# Shaping a minibinder for a MarR family regulator

Arginine dominates this site, recurring along a helix and on a nearby strand, beside glycine-containing loops. The target is a DNA-binding MarR family transcriptional regulator from Actinomycetes.

Target sequence: MRFKVKGLGVDSVENELEMWLAQMDPVDAEVEAARQRIGRLARQFNRVLERAANENGLSLADWEALSVIERAGGPCRPSLLMDQLGLTSGTVSVRIARLTEAGLVEPVTGADGRSRPVRLTTAGRRRWRRATATRTAIEAELFGALAPAQLTRLNPLLAKLLASFEGEFGVAPRHDRTG

Starting binder, 75 residues: MSERETLERKIAREAILDLEDEMYEIIDEYARKNPEVAEKMNYHDPEFRQAVIKENPRLLELIEERDYLKRKYFQ

Predicted structure:
């Protein structure tokens, strides 16, 4: 722990913010604190998801693809994967081939053409659901730092802020909405 | 263990996953017996779900048990 920051604050942002602000042009300290926390939380959510996927034999990329297919609820065309994940047709084709070889997806029977829809196999759905459950359990534990009433108050604030950004930039590409 | 993730919730989560495994086995069997629906199958479509339930009422029992566990432990 030779290089541990000496802070005794609640989180890393509290420990670092004063020094960071001293190095910047003038900025609203509360806005900057929120910006830093949201960014670090987004990275922590990705870390949790990647860990949960890996524990269940999936890469994060594979989990994302399976999520799109599961959310479709039936045959899923490669173009939906391209749109939802922001990927090229070549990348989607390689990913579908890998997932098919792994037994997690399969082409839809009776479909023709170059852009055959796919669906989850029983094994693919089971693995995706268990990875998603692992992520949910980890996040439930971590969100235990907030009382239920605090979380209820937090969500409207996050919604207002997100709506402000979406008004300027549009809806961000979605990875997936599970659960 | 936090109040959000009790032992009871961990057990309920596993039970829900097992129920859902069986639900999807029933749905997939229906699709195999009815190949004309495989190309148009949508697991989220209420009419499709009702058709499967009509042929195999066990599916409704599984859905109801899964939904009961979700309400009791996670909502």
């Amino acid at each position: 722990m030779r290089f541990k920051v000496k802070g005794l604050g609640v989180d890393s942002v509290e420990n670092e913010l004063e020094m960071w602000l001293a190095q910047m042009d003038p900025v609203d300290a509360e806005v900057e604190a929120a910006r830093q926390r949201i960014g670090r939380l987004a990275r922590q959510f990705n870390r949790v998801l990647e860990r949960a996927a890996n524990e269940n034999g999936l890469s994060l990329a594979d989990w994302e693809a399976l999520s799109v297919i599961e959310r479709a609820g039936g045959p899923c065309r490669p173009s939906l994967l391209m749109d939802q994940l922001g990927l090229t047709s070549g990348t989607v084709s390689v990913r579908i081939a890998r997932l098919t070889e792994a037994g997690l997806v399969e082409p839809v029977t009776g479909a023709d053409g170059r852009s055959r829809p796919v669906r989850l196999t029983t094994a693919g759905r089971r693995r995706w659901r268990r990875a998603t459950a692992t992520r949910t359990a980890i996040e439930a534990e971590l969100f235990g730092a907030l009382a239920p009433a605090q979380l209820t108050r937090l969500n409207p604030l996050l919604a207002k802020l997100l709506a402000s950004f979406e008004g300027e930039f549009g809806v961000a590409p979605r990875h997936d909405r599970t659960g | 263990m936090s109040e959000r993730e009790t032992l009871e919730r961990k057990i309920a989560r596993e039970a829900i996953l097992d129920l859902e495994d069986e639900m999807y086995e029933i749905i997939d069997e229906y699709a195999r017996k009815n190949p004309e629906v495989a190309e148009k199958m949508n697991y989220h479509d209420p009419e499709f779900r009702q058709a499967v339930i009509k042929e195999n009422p066990r599916l409704l029992e599984l859905i109801e048990e899964r939904d009961y566990l979700k309400r009791k432990y996670f909502q």

All structures and outcomes here are computed predictions, untested by experiment. Binder residues named below are numbered 48 or lower, and target residues 70 or higher. Each variant is built on, and compared with, the best design so far.

## A38->Y, E39->L and N42->S

In the binder's second helix, A38 grazes target P75 and E39 rests on V108; loop residue N42 lies against G73. Do these swaps make the binder bind better?

Yes, predicted binding goes up, and all three carry forward. Y38 covers G74, P75 and R119, L39 meets P75, and S42 stays on G73. The ring plausibly fills space that alanine leaves empty, though no swap can be credited alone.

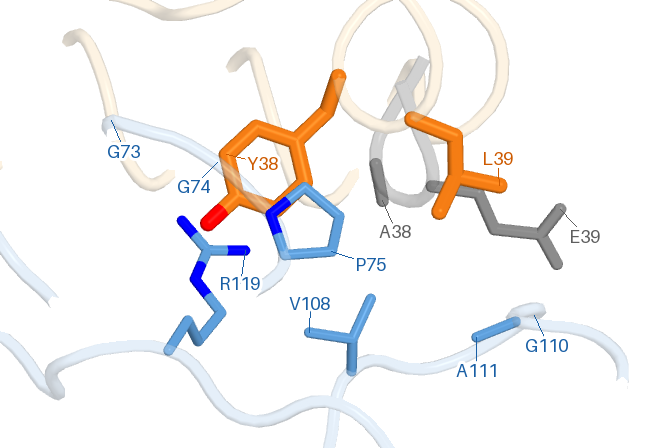
E39->L and A38->Y near target P75, V108 and R119, with old side chains gray, new ones orange and target residues blue. Dashes in these pictures mark polar contacts in a single prediction; the description keeps to bonds found in a majority of the models.

## E3->Y, L39->A and S42->N

E3, in the first helix, has no steady partner, while L39 touches target P75 and S42 touches G73. In which direction do these swaps push binding?

Nowhere, by prediction, so they are left behind. Y3 and N42 hydrogen-bond to the target backbone at G144 and A72, but A39 only skims the surface and Y38 loses its packing on G74 and P75. Gains and losses may cancel.

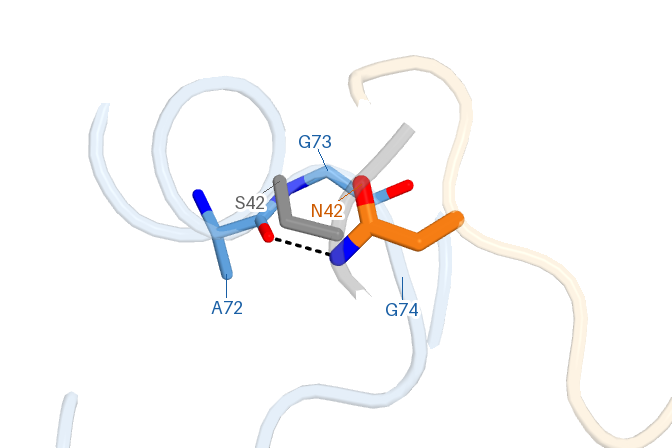
S42->N beside target A72, G73 and G74.

## I16->L, L17->I and E25->Y

Along the first helix, I16 brushes target R129, E25 brushes T122, and L17 nestles against R129, R130 and A133. Would these swaps make the complex more or less stable?

Less stable, according to the prediction, and the variant cannot be placed reliably on the target. Isoleucine, branching close to the backbone, may fit L17's place poorly, but the other swaps could be responsible.

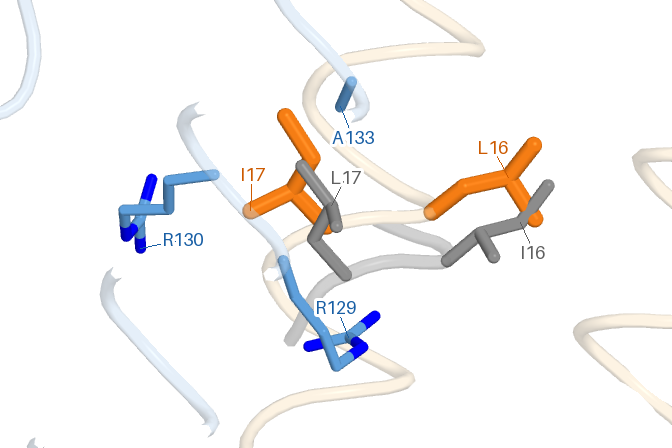
L17->I and I16->L near target R129, R130 and A133.

## E20->Y

E20, in the first helix, lies against target R129 and forms a salt bridge with it. Gain, loss or no change from tyrosine?

No predicted change, so E20 stays. Y20 still leans on R129, and binder Y24 gains hydrogen bonds to E70 and R129. These may offset the salt bridges lost at binder positions 18, 20 and 21.

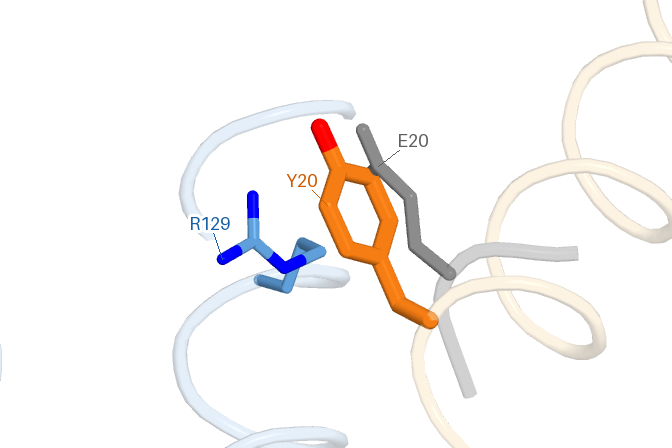
E20->Y beside target R129.

## D18->Q, E20->Y and Y43->L

First-helix D18 and E20 pair with target R130 and R129. Loop residue Y43 hydrogen-bonds to E70 and R125, and its backbone to that of G73. What happens to binding if all three change?

Predicted binding decreases. Y20 stays against R129, but Q18 has no steady partner and L43 only grazes G73 and R125. Since E20->Y alone is about neutral, the cost probably involves the other swaps.

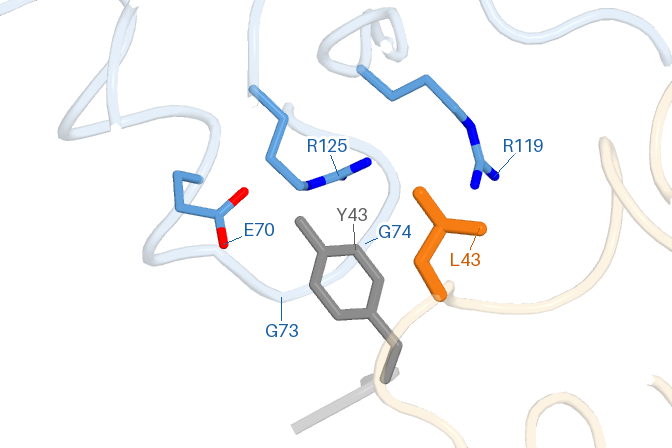
Y43->L near target E70, G73 and R125.

## E20->D and Y43->A

E20 pairs with target R129, and Y43 links E70, G73 and R125. Would shortening both strengthen the binder's grip?

No, the modelled grip weakens, and no dependable binding arrangement emerges. Aspartate keeps the charge with less reach, while alanine removes most of the side chain at 43. Either could matter.

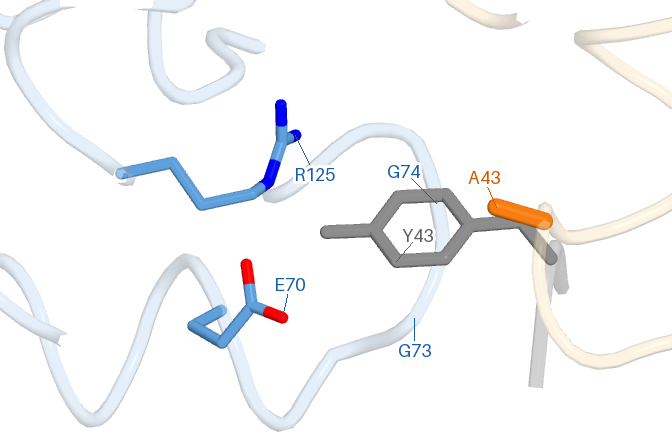
Y43->A near target E70, G73 and R125.

## E25->K and Y43->D

E25 lightly touches target T122, while Y43 bonds to E70, G73 and R125. Does this variant bind better?

No, it is predicted to bind worse. K25 settles against T122 and D43 keeps the backbone bond to G73, but binder S42 loses its packing there. Aspartate near the target's acidic E70 may be unwelcome, as may lysine near so many arginines.

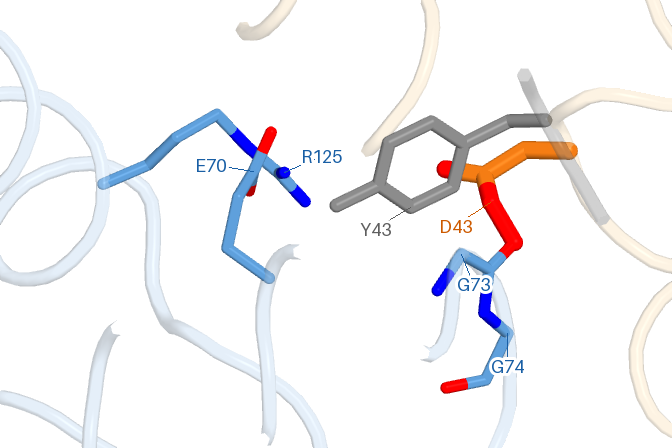
Y43->D near target E70, G73 and R125.

## E3->Q, E5->F and A31->Q

In the first helix, E3 has no steady contact, E5 skims target A137 and A31 skims R119. Which way do these swaps move binding?

Predicted binding stays put, and none is kept. Q3 and F5 find no lasting partner, and Q31 only brushes G73 and R119, probably too little contact to matter.

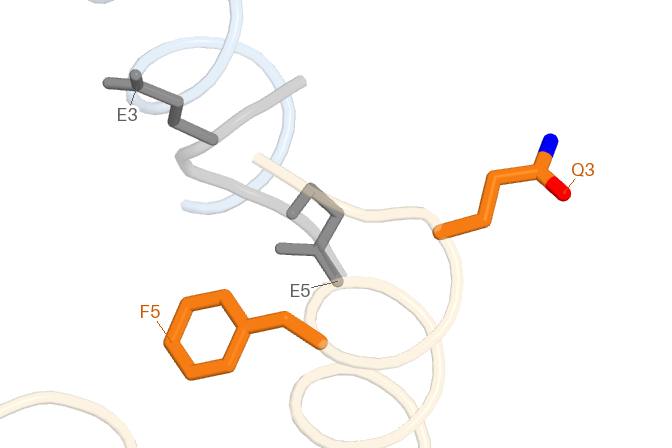
E5->F and E3->Q, with the old binder laid onto the new pose and no target residue close enough to draw.

## E3->P, D28->N and Y38->F

E3 is unengaged, but D28, further along the first helix, forms salt bridges with target R119 and R125 and a hydrogen bond with T122. Y38 covers G74, P75 and R119. Would the swapped complex be more or less stable?

About equally stable in the model, so the variant is set aside. P3 grazes E141, N28 loses the aspartate's bonds, and F38 keeps the ring's contacts while adding V108. New links from binder D18 to R126 and Y24 to L120 may compensate for losing the acid.

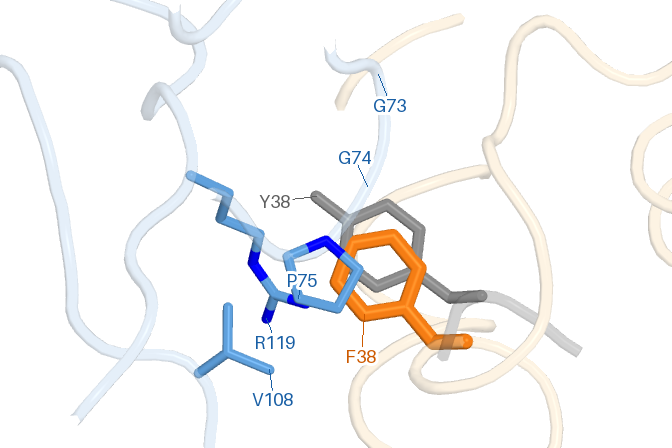
Y38->F near target G74, P75, V108 and R119.

## Y43->I

Y43 still hydrogen-bonds to target E70 and R125 and sits against G73. Is isoleucine a gain, a loss or no change?

A predicted gain, and I43 carries forward. It gives up the bonds to E70 and R125 but keeps the packing and backbone bond at G73. Binder Y38 gains a hydrogen bond to the G74 backbone, and L39 reaches G110.

Tyrosine's side-chain bonds therefore look dispensable, and isoleucine may seat the loop and second helix better. Leucine, alanine and aspartate may lack the shape for this, although each is tried only alongside other swaps.

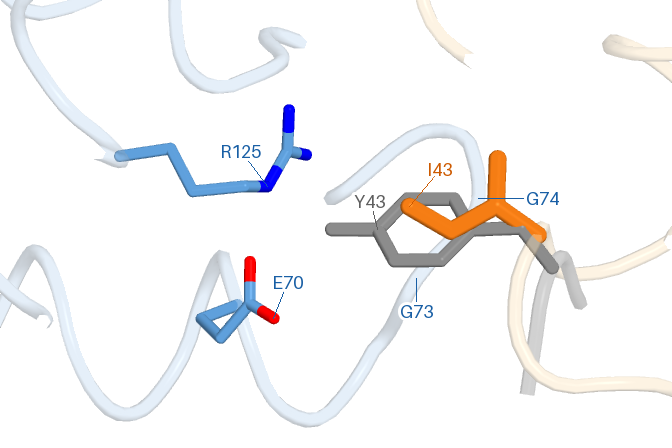
Y43->I near target E70, G73, G74 and R125.

## Y24->A

Y24, in the first helix, lies against target R125 and R129. What happens to binding with alanine here?

Predicted binding falls sharply. A24 scarcely reaches R125, Y38 loses its bond to G74, and L39 leaves G110 and A111. An aromatic ring offers arginines a broad surface to rest on, and removing it seems to unsettle the second helix too.

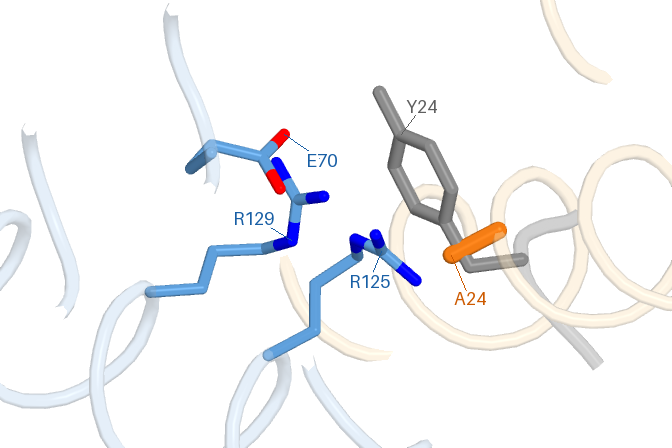
Y24->A near target E70, R125 and R129.

## T6->K and L39->K

T6, in the first helix, has no steady contact, while L39 rests on target G110 and A111. Would two lysines strengthen the grip?

Yes, predicted binding strengthens, and both join the best design so far. Yet K6 only brushes E141, K39 only brushes P75 and G110, and binder D28 loses its bond to T122. Attraction between K6 and the acidic E141 is possible, but the contacts do not explain the gain.

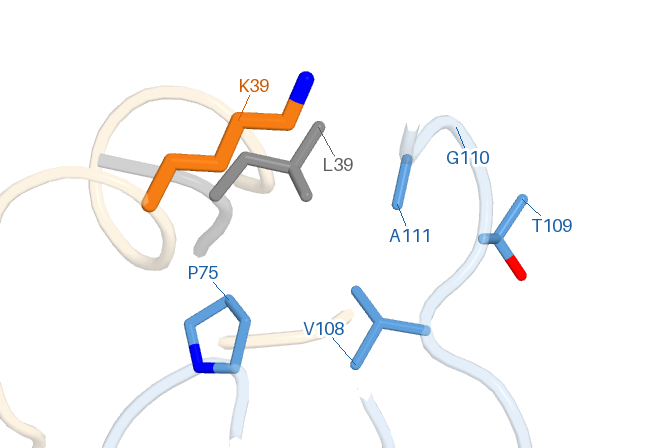
L39->K near target P75, G110 and A111.

## K6->A, Y24->Q and Y38->H

K6 grazes target E141, Y24 rests on R125 and R129, and Y38 spans G74, P75, V108 and R119. Does replacing them improve binding?

No, predicted binding is far worse, with no trustworthy placement on the target. Losing the ring at 24 is a likely contributor, given Y24->A, though the other swaps may add to the damage.

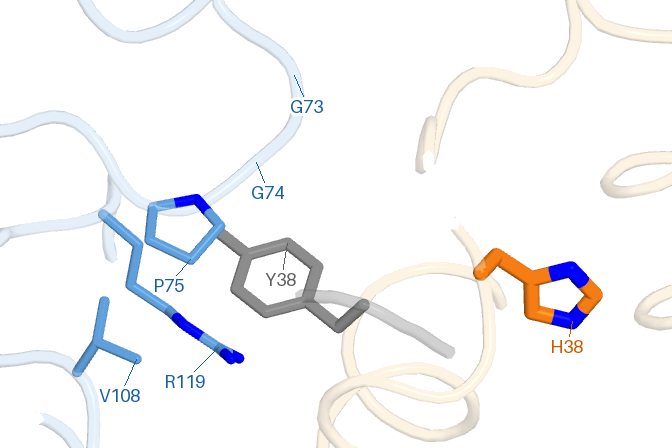
Y38->H near target P75, V108 and R119, with the variant laid onto the earlier design's pose.

## R13->K, D21->Y and Y38->H

In the first helix, R13 touches target A137 and D21 forms salt bridges with R126 and R130. Y38 covers the patch around P75. Where do these swaps push binding?

Steeply downward, in the prediction, and the binder's position becomes uncertain. A bulky, neutral tyrosine may suit the arginines less than D21 does. Histidine at 38 is also suspect, as it appears in the previous variant too, but neither swap is isolated.

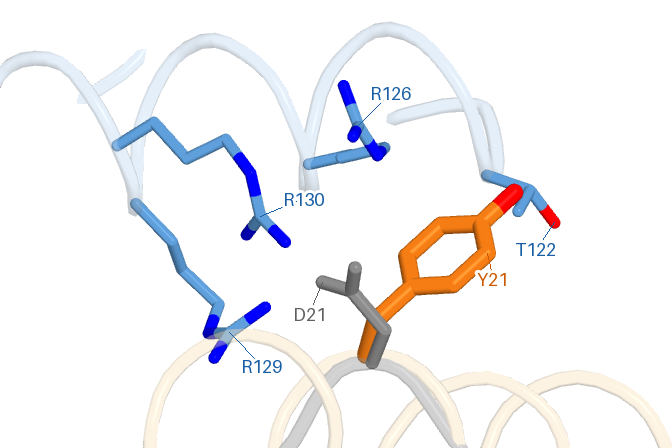
D21->Y near target R126, R129 and R130, with the variant laid onto the earlier design's pose.

## R13->S, L17->F and Y38->F

R13 meets target A137, L17 lies on R130 and A133, and Y38 spans G74, P75, V108 and R119. Would these swaps leave the complex more or less stable?

Its predicted stability is about equal, so none is kept. S13 has no steady contact, F17 spreads over R126, R129 and R130, and F38 covers the same patch as tyrosine. The ring at 17 may make up for binder D18 and D21 losing their salt bridges to R130.

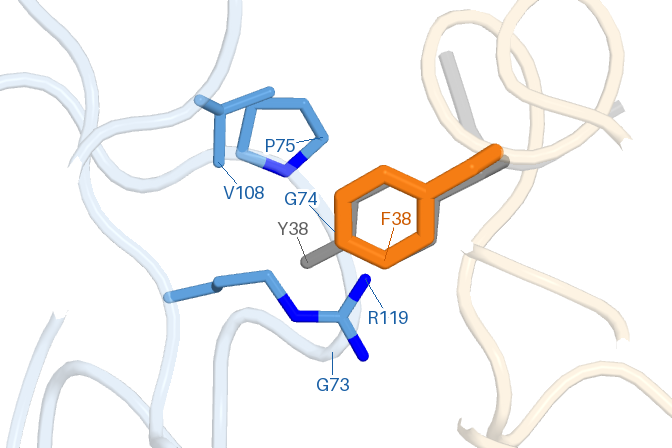
Y38->F beside target G74, P75, V108 and R119.

## A31->Y, K39->L and F48->Y

A31 skims target R119, K39 skims P75 and G110, and F48, in the third helix, has no steady contact. Gain, loss or no change?

A computed gain, and all three carry forward. Y31 lies against R119 and hydrogen-bonds to both the side chain and backbone of T109. L39 returns to G110 and A111, binder P35 meets T109, and D28 regains T122, while Y48 stays unengaged. Tyrosine at 31 plausibly spans a gap that alanine and glutamine leave open, though its share of the gain is unknown.

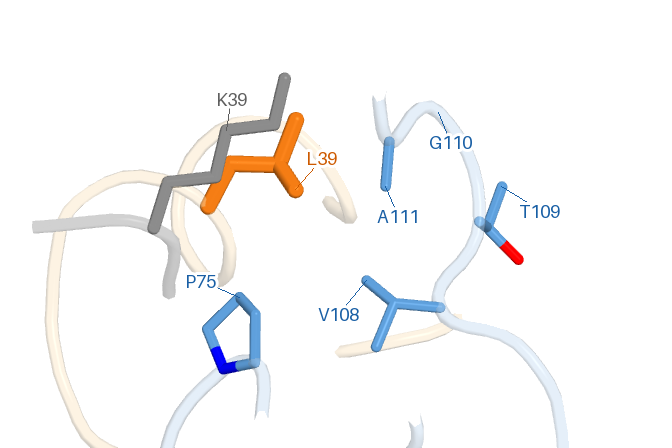
K39->L near target T109, G110 and A111.

## L17->I, D21->N and Y24->K

L17 touches target R130 and A133, D21 pairs with R126, R129 and R130, and Y24 rests on R125 and R129. What happens to binding when these swaps go in?

Predicted binding drops greatly, and the model settles on no convincing complex. Removing an acid and trading a ring for a positive charge probably suits these arginines badly. Isoleucine at 17 may contribute as well.

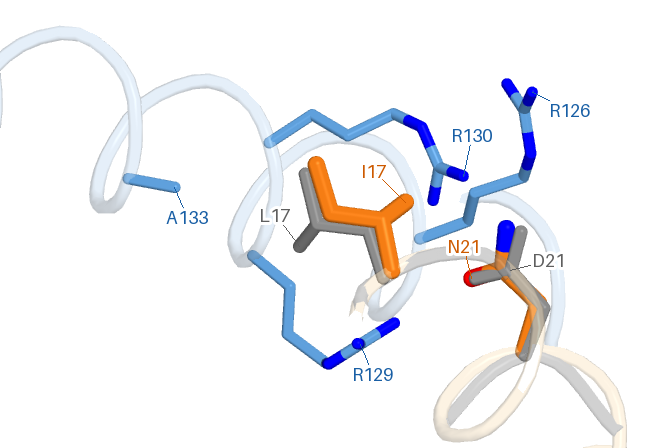
L17->I and D21->N near target R126, R129, R130 and A133, with the variant laid onto the earlier design's pose.

## What this target wants

The best design overall carries T6->K, A31->Y, A38->Y, E39->L, N42->S, Y43->I and F48->Y. It is predicted to bind far better than the start, with a confidently modelled interface.

Final sequence: MSEREKLERKIAREAILDLEDEMYEIIDEYYRKNPEVYLKMSIHDPEYRQAVIKENPRLLELIEERDYLKRKYFQ

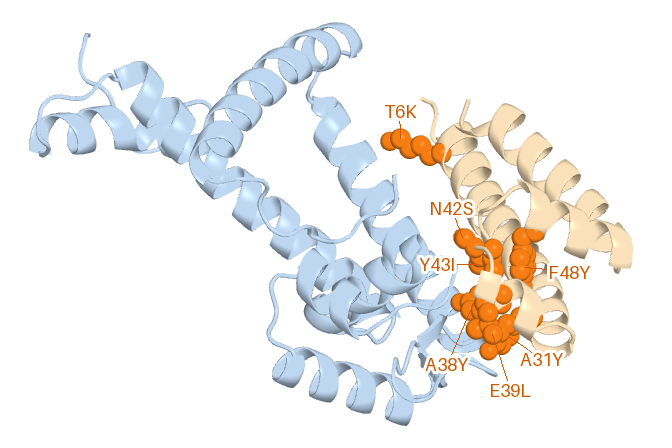
The whole final complex, with the target pale blue, the binder pale orange and side chains that differ from the start as orange spheres.

The predictions favor a first helix that meets the target's arginines with both acids and broad side chains. Binder D18, E20, D21 and D28 supply salt bridges, while L17 and Y24 supply packing. The evidence is clearest for Y24, whereas the acids at 20 and 28 can be lost in some variants at little predicted cost.

Against the target's loops, they favor tyrosine at binder position 31, tyrosine or perhaps phenylalanine at 38, and isoleucine at 43 with its backbone bonded to target G73. Position 39 is less settled, since leucine and lysine both appear in improved variants.

Above all, the predictions argue against removing the ring at 24. With less certainty, because the swaps come in groups, they also disfavor losing the acid at 21 or placing isoleucine at 17, histidine at 38, or leucine, alanine or aspartate at 43.